The site addressed here, on a phage capsid protein from Alphaproteobacteria, mixes greasy and charged side chains across a helix and neighbouring strands. A binder has to cover the nonpolar surface while giving the polar groups it buries something in exchange for the water they lose. All structures and binding effects described here are computed, and none is measured.

Target sequence: MTVGHYASAVTSSAVMELLKPFDPRIVGTLPLGIAVPGSDIDIVCHALDPNAFAEIVWTHYQSADDFVLYRWAKGTRPAIARFVWDGWPFELFGDLRPVDLQQGWIHFEVERRLLALDDGRLRRAVGRLRADGLKTEPAFAAVLGISGDPYRGLLELAAETDAALRARLVACGLG

Starting binder, a nanobody: DVQLVESGGGLVQPGGSLRLSCAASESIFRGSAMAWYRQGPGEQRELVAVIFSSGYAKYADSVKGRFTISRDNAKNMVYLLMSNLRPEDTAVYYCNRGRRPPWGQGTQVTVSS

Folding the sequences together gives this model.
Amino acid sequence: MTVGHYASAVTSSAVMELLKPFDPRIVGTLPLGIAVPGSDIDIVCHALDPNAFAEIVWTHYQSADDFVLYRWAKGTRPAIARFVWDGWPFELFGDLRPVDLQQGWIHFEVERRLLALDDGRLRRAVGRLRADGLKTEPAFAAVLGISGDPYRGLLELAAETDAALRARLVACGLG
Amino acid sequence: DVQLVESGGGLVQPGGSLRLSCAASESIFRGSAMAWYRQGPGEQRELVAVIFSSGYAKYADSVKGRFTISRDNAKNMVYLLMSNLRPEDTAVYYCNRGRRPPWGQGTQVTVSS
């Protein structure tokens, strides 16, 4: 599908302004340029006070289509909201950890670095697997030949230098 | 499929008490914030109270100190204990996870001398 630019929905929702106290950052496939039809606008936040985060989100978005807001049952029990705005599905994630320490941010950063080093081959291969239904991290792991848990494997790549990441792309025929 | 069922309303005198109940489908209830709204004649639904999945609760200023919202996650139930009722509390009361469809039929509360 020809995807209208998601930035218009981000602006019209006012979500980045509203959540400014929570260090909001847009992550996921849309800013990476590998989105498929139906991809969410994913925003990760630092919510040291998850009740304050939940209250602000609920107050402003409770009437949006498909709105849900809950606490995840495991780990740090982050606050999660989903809703539709201007035809775009949003997911807001508020965790007590600073965003730089959140797996969603770390995955996004290493994926962005890999795509920046790529001449287009990684992007196309990941795009094919995403179109076939794989989630982003599994798709990157499969293309890069990473065995085991794809989410852990990509976290480990995040510690590597760009030179090491480039060498890995070359070794996979992607360089 | 029945998604939201409010009950427990009725006719009471000023100063009286009522306890409202809301049975919600699991798909609406689990993990969500749950709220009570009320609607007087010719008015829009107004928020009365909200309880988040954490147990944190907030109240409209007009009901603070008189109403208590609670939830039973095992039974997918939300309650509103209303005390020291006033004529201005007269309304149809609705529960929901936000101000949006679907809505139940609501439960009428009438406070009259």
């Amino acid at each position: 599908m020809t995807v209208g630019h998601y930035a218009s929905a981000v602006t019209s929702s006012a979500v980045m302004e509203l959540l400014k106290p929570f260090d909001p950052r847009i992550v996921g496939t849309l800013p990476l340029g590998i989105a498929v039809p139906g991809s969410d606008i994913d925003i990760v936040c630092h919510a040291l006070d998850p009740n304050a985060f939940a209250e602000i989100v609920w107050t402003h978005y409770q009437s949006a289509d498909d709105f849900v807001l809950y606490r995840w049952a495991k780990g740090t029990r982050p606050a999660i909201a989903r809703f539709v705005w201007d035809g775009w599905p949003f997911e807001l994630f508020g965790d007590l950890r600073p965003v730089d320490l959140q797996q969603g941010w770390i995955h996004f950063e290493v994926e962005r670095r890999l795509l920046a080093l790529d001449d287009g081959r990684l992007r196309r291969a990941v795009g094919r697997l995403r179109a076939d239904g794989l989630k982003t991290e599994p798709a990157f792991a499969a293309v890069l030949g990473i065995s085991g848990d794809p989410y852990r494997g990509l976290l480990e790549l995040a510690a590597e230098t760009d030179a090491a990441l480039r060498a890995r792309l070359v070794a996979c025929g992607l360089g | 499929d029945v998604q939201l069922v409010e009950s427990g309303g009725g006719l009471v005198q000023p100063g009286g008490s009522l306890r409202l109940s809301c049975a919600a489908s699991e798909s609406i209830f689990r993990g969500s914030a749950m709220a009570w709204y009320r609607q007087g004649p010719g008015e829009q639904r107004e928020l009365v109270a909200v309880i988040f999945s954490s147990g944190y609760a907030k109240y409209a200023d007009s009901v603070k100190g008189r109403f208590t919202i609670s939830r039973d996650n095992a039974k997918n139930m939300v309650y509103l204990l209303m005390s020291n009722l006033r004529p201005e509390d007269t309304a149809v009361y609705y529960c929901n996870r936000g101000r949006r469809p679907p809505w139940g039929q609501g439960t009428q509360v009438t406070v009259s001398s």

Residues are numbered sequentially along each chain, not by an antibody scheme. In the starting model, binder A33, A35, L47, V50, F52 and framework Y37 surround target W58. CDR2 faces target N51 and E55, and CDR3 lies against target Q62, S63 and D66. Each trial mutates the binder and is compared with the reference, the best design up to that point.

In trial 1, Y56→H is predicted to bind more weakly than the reference. In CDR2, the tyrosine rests on target N51 and hydrogen-bonds to target E55. Histidine may be unable to reproduce that geometry, but the variant's placement is too uncertain to tell.

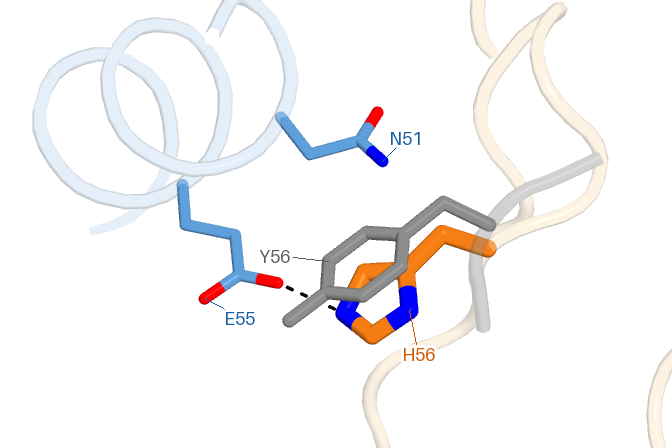
Y56→H beside target N51 and E55, with the old side chain gray, the new one orange and target residues blue. Each close-up shows one of several predicted models, with close polar atoms joined by dashes; some don't hold up in repeat predictions, and the text doesn't count them.

In the calculations for trial 2, V50→I appears to compromise binding severely. The CDR2 valine sits against target W58, and the isoleucine variant yields no reliable complex. A large loss from one added carbon suggests that there is little spare room beside the indole.

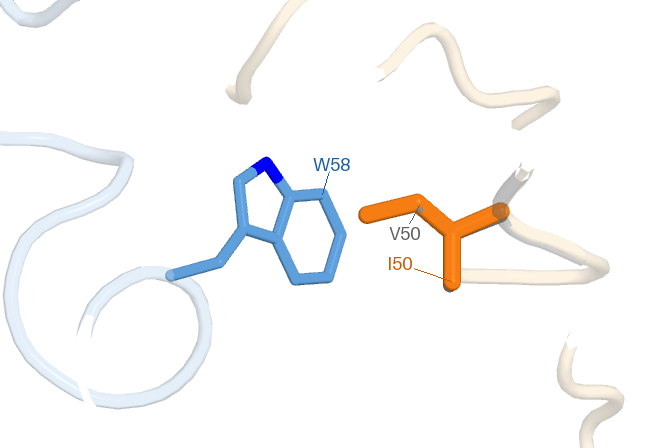
V50→I near target W58, with the variant superposed on the earlier pose.

Trial 3, G31→R, is a large predicted regression from the reference. The CDR1 glycine only grazes target L69, Y70 and R71, and the arginine variant cannot be placed with confidence. A long cation may be unwelcome so close to target R71.

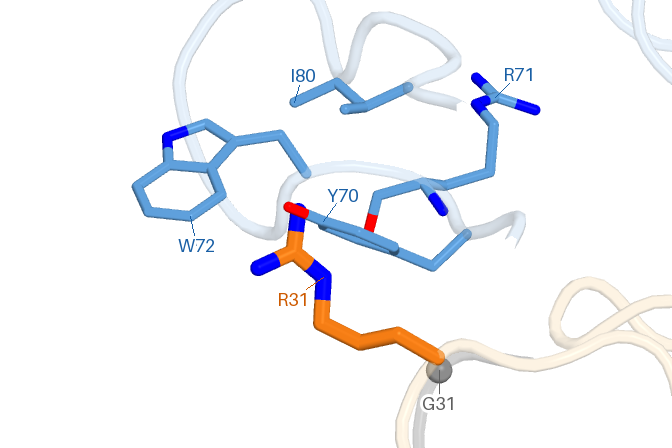
G31→R overlaid on the earlier pose, near target Y70, R71, W72 and I80.

As for F52→M in trial 4, the binder is expected to bind far worse. This CDR2 ring spans target A54, E55, W58 and L69, whereas methionine gives no dependable binding mode. A flexible chain is probably a poor substitute for a flat, rigid surface here.

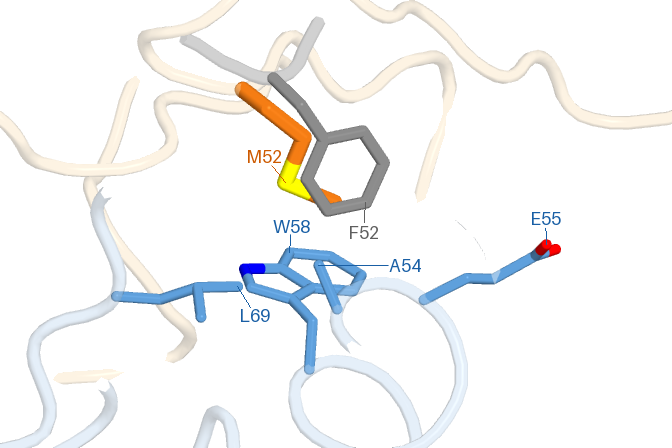
F52→M among target A54, E55, W58 and L69.

Swapped into the reference in trial 5, G31→N boosts predicted binding. Where glycine hardly met the target, asparagine lies against target V68 and Y70, and its main chain hydrogen-bonds to that of target L69. A compact, neutral side chain seems to help CDR1 settle along the strand. The mutation is carried forward.

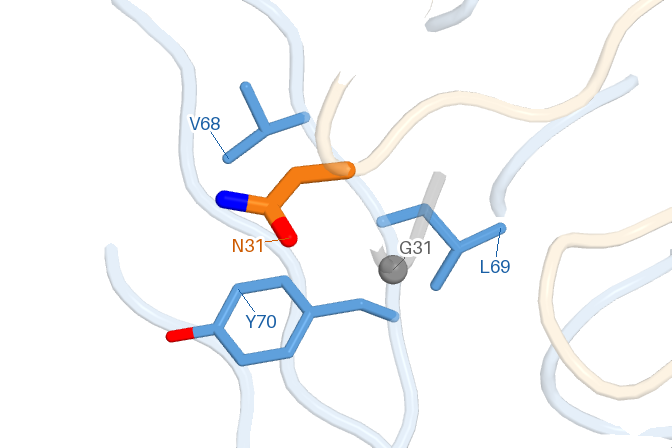
G31→N alongside target V68, L69 and Y70.

The S54→K variant of trial 6 is computed to bind far less strongly than the reference. The CDR2 serine only brushes target N51 and R71, and lysine leaves the complex poorly defined. Its length, or its positive charge near target R71, could be responsible.

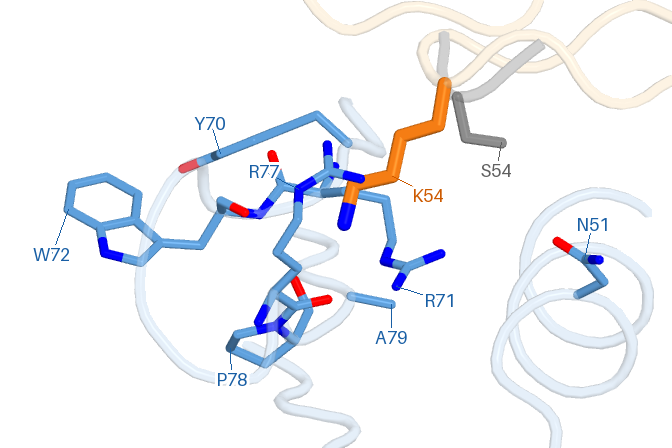
S54→K superposed on the earlier pose, with nearby target residues including N51, R71 and R77.

In trial 7, R100→S comes out weaker than the reference in prediction. The CDR3 arginine contacts target S63 and hydrogen-bonds to the backbone of target A64. Serine bonds to the backbone at target A64 and D66 but gives up the S63 packing. Binder A33, R97 and R99 gain contacts while N31 loses those it had acquired, so the cost may lie partly in CDR1.

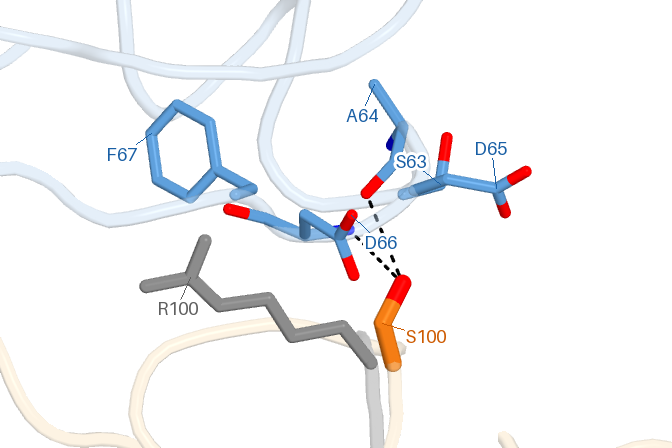
R100→S beside target S63 through F67, with the old binder superposed on the new pose.

According to the modelling in trial 8, Y56→N appears to boost binding greatly. Asparagine keeps the hydrogen bond to target E55 and drops the packing on target N51, and the binder shifts. Binder N31 leaves target V68, L69 and Y70 to pair with the backbone of target R71 and hydrogen-bond to target R77, while binder A33 resumes backbone pairing with target L69. A small amide may permit better seating, although the histidine result indicates that shrinking the residue is not enough. N56 joins the reference.

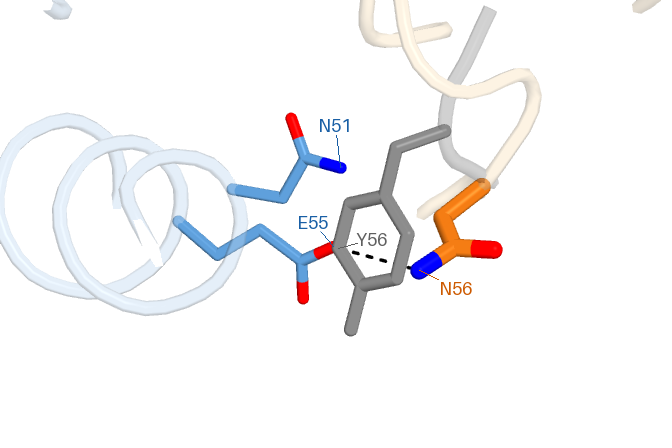
Y56→N next to target N51 and E55.

Trial 9 combines S53→G, R99→Q and R100→Q, and represents a large predicted step back. Binder S53 has only marginal contact with target R71, but both arginines pair with the backbone of target F67 and make further contacts between target Q62 and V68. Removing the charge of R100 near target R82 might seem helpful, yet no trustworthy complex emerges. The loss cannot be assigned to one mutation.

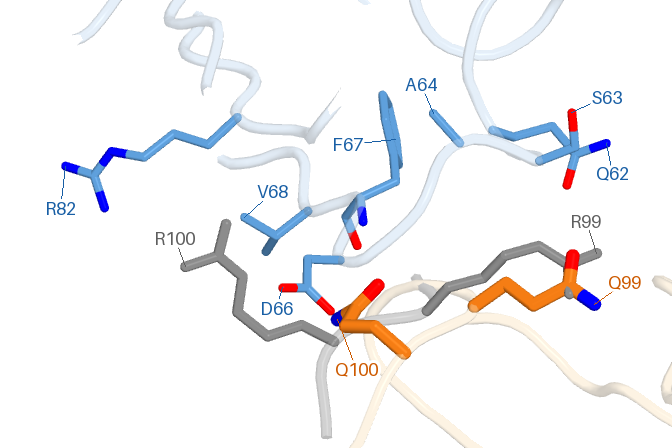
R99→Q and R100→Q overlaid on the earlier pose, near target residues including Q62, D66, F67 and R82.

With N31→Y, S32→W and A35→P in trial 10, the binder ends up binding better in the model. Y31 keeps the backbone bond to target R71 and trades the hydrogen bond to target R77 for packing against A73 and R77. W32 covers target V68 and Y70, where serine made little contact, and P35 meets target W58 as alanine did.

Binder R99 also exchanges its bond to the backbone of target Q62 for bonds to S63 and D66 and a salt bridge with D65, while binder R100 loses its pairing with target F67. Greater aromatic coverage plausibly helps, but this trial does not separate the three mutations. All are carried forward.

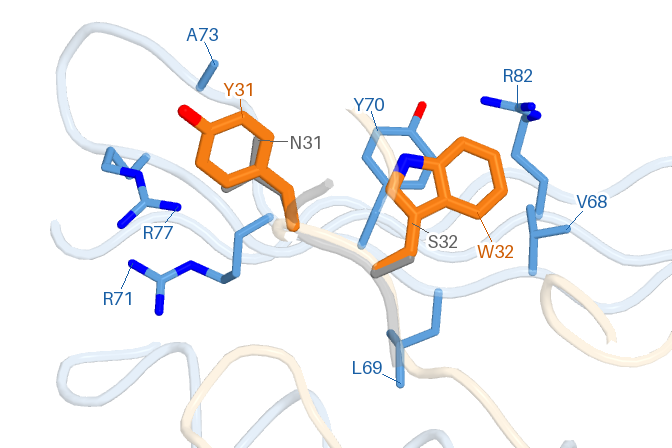
N31→Y and S32→W with target residues including V68, Y70, R71, A73 and R77.

Introduced in trial 11, F52→L sharply impairs predicted binding. Leucine still touches target E55 but no longer reaches target W58 or L69, and binder R99 and R100 both lose hydrogen bonds to the backbone of target D66. Together with the methionine result, this suggests that the position needs the ring's shape as well as its hydrophobicity.

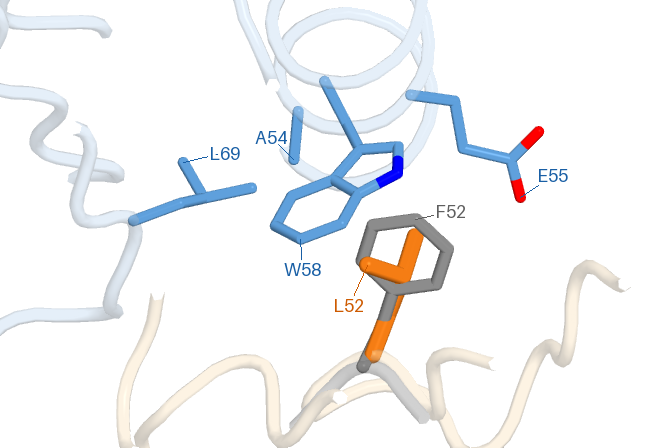
F52→L with target A54, E55, W58 and L69.

The trial 12 variant, carrying S54→G, R99→A and R100→I, is predicted to bind much less strongly than the reference. Binder S54 rests on target N51, R99 forms the salt bridge with target D65, and R100 lies on target D66 and V68. The variant's position is unresolved. Removing both cations beside two aspartates is a plausible cause, though the glycine may contribute.

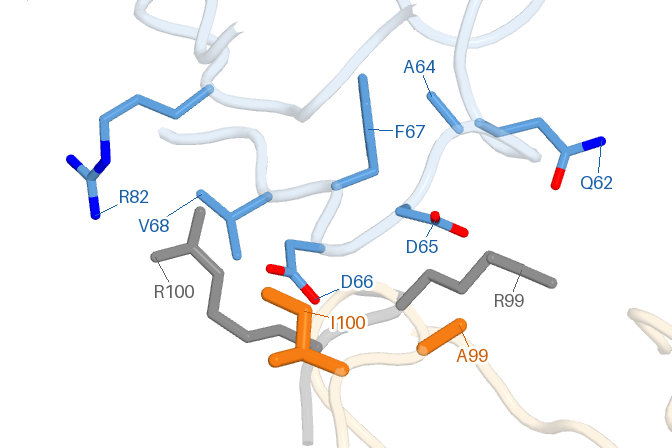
R99→A and R100→I superposed on the earlier pose, near target residues including D65, D66 and V68.

In trial 13, F52→I, S54→D and R97→I together are computed to be far weaker than the reference. They remove the ring from target W58 and L69, put an acid at the contact with target N51, and replace a CDR3 arginine that only skims target F67 and V68. No credible complex results. Earlier trials make the lost phenylalanine a suspect, but it is not isolated here.

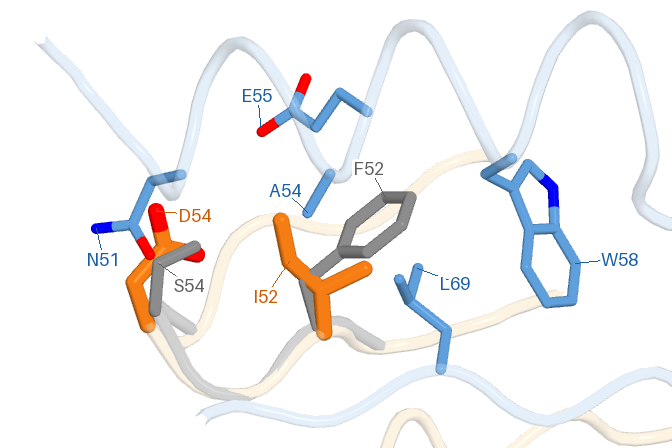
F52→I and S54→D overlaid on the earlier pose, with target N51, A54, E55, W58 and L69.

By the calculations in trial 14, Y31→G appears to compromise binding. Glycine retains the backbone bond to target R71 but loses the packing on target A73 and R77. This single mutation indicates that the tyrosine side chain contributes beyond the main-chain pairing.

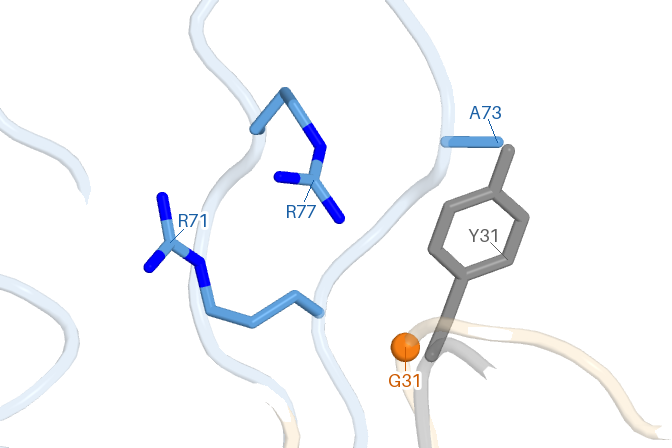
Y31→G beside target R71, A73 and R77.

Trial 15, comprising A33→Y, S53→Y and P101→G, is a steep regression in predicted binding. Binder A33 fits against target W58 and L69 and pairs with the L69 backbone. Binder S53 lies at the fringe near target N51 and R71, as does P101 near target D66. The variant finds no convincing placement. Crowding by either tyrosine or a looser CDR3 could explain this.

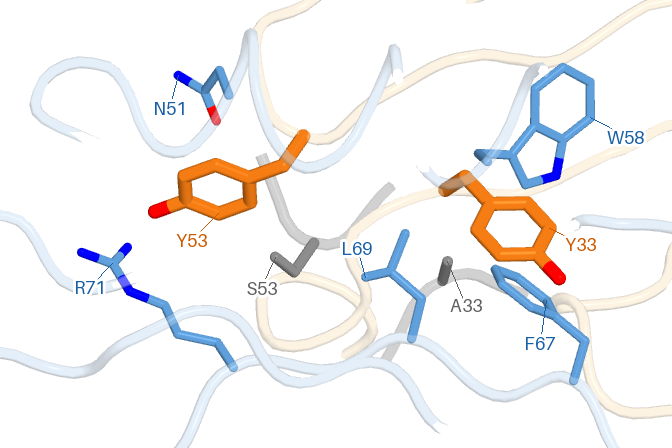
A33→Y and S53→Y among target N51, W58, F67, L69 and R71.

As for R99→K in trial 16, the binder is expected to bind about as well as before. Lysine keeps the contacts with target S63 and the backbone pairing with target D66 and F67, but not the salt bridge with target D65. That bridge therefore seems dispensable when the rest is preserved. The reference retains arginine.

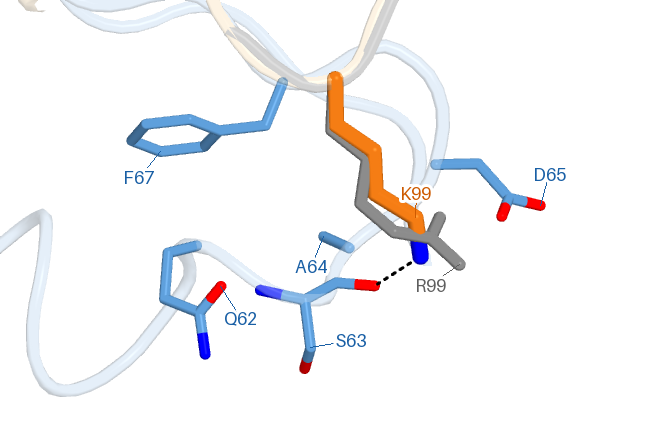
R99→K near target Q62, S63, A64, D65 and F67.

Placed in the reference in trial 17, R100→K leaves predicted binding essentially unaltered. Lysine lies on target D66 and V68 as arginine does, without the hydrogen bond to the D66 backbone. Given the earlier loss with serine, a long, positive side chain may matter more than that bond. The reference is unchanged.

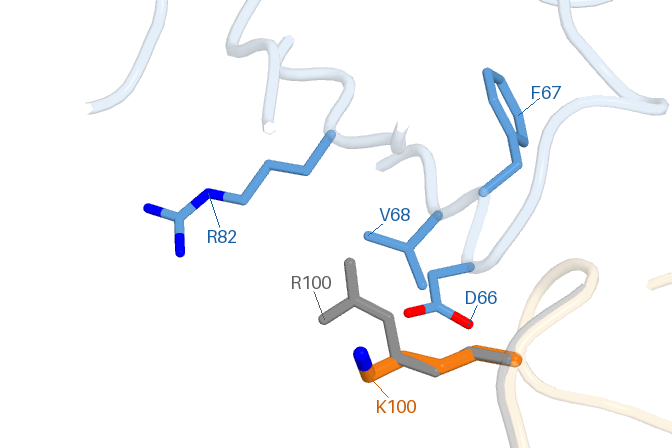
R100→K with target D66, F67, V68 and R82.

The S53→H variant of trial 18 is modelled as binding far less strongly than the reference. Serine only borders target N51 and R71, and histidine makes no persistent target contact. Binder Y31, however, moves from target R71, A73 and R77 to V68, binder R30 takes over the pairing with target R71, and binder W32 reaches target N51. The larger residue seems to act indirectly, by pushing CDR1 out of register.

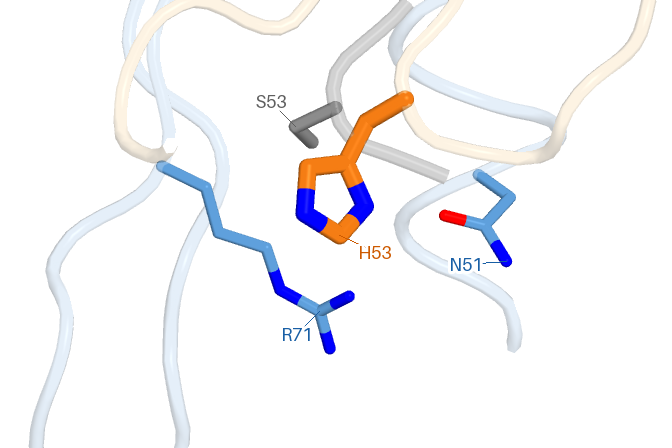
S53→H near target N51 and R71.

The best design overall is that of trial 10, which differs from the start by G31→Y, S32→W, A35→P and Y56→N. It is predicted to bind far better than the starting nanobody, and its interface is modelled with confidence.

Final sequence: DVQLVESGGGLVQPGGSLRLSCAASESIFRYWAMPWYRQGPGEQRELVAVIFSSGNAKYADSVKGRFTISRDNAKNMVYLLMSNLRPEDTAVYYCNRGRRPPWGQGTQVTVSS

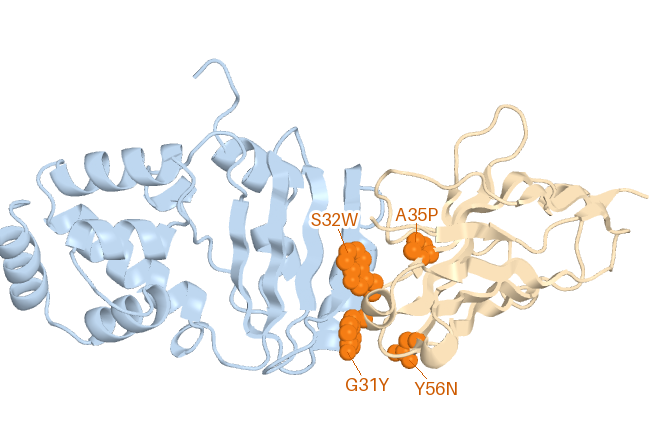
The final complex, with the target pale blue, the binder pale orange and side chains that differ from the start shown as orange spheres.

The predictions favor a close nonpolar fit around target W58, supplied by binder A33, P35, L47, V50 and F52, with phenylalanine at 52 and no added bulk at 50. Along the target strand, they favor backbone pairing from binder 31 and 33 to target R71 and L69. Tyrosine at binder 31 adds useful packing on target A73 and R77, and W32 covers target V68 and Y70, although its benefit is not tested alone. Target E55 is best met by asparagine at binder 56, with binder K58 alongside. Binder 99 and 100 suit long cations beside the target's S63 to V68 stretch, and either position accepts lysine.

The predictions disfavor arginine at binder 31, isoleucine at 50, methionine or leucine at 52, histidine at 56 and serine at 100. They also argue against histidine at 53 or lysine at 54, where small serines are the safer choice despite touching the target only lightly.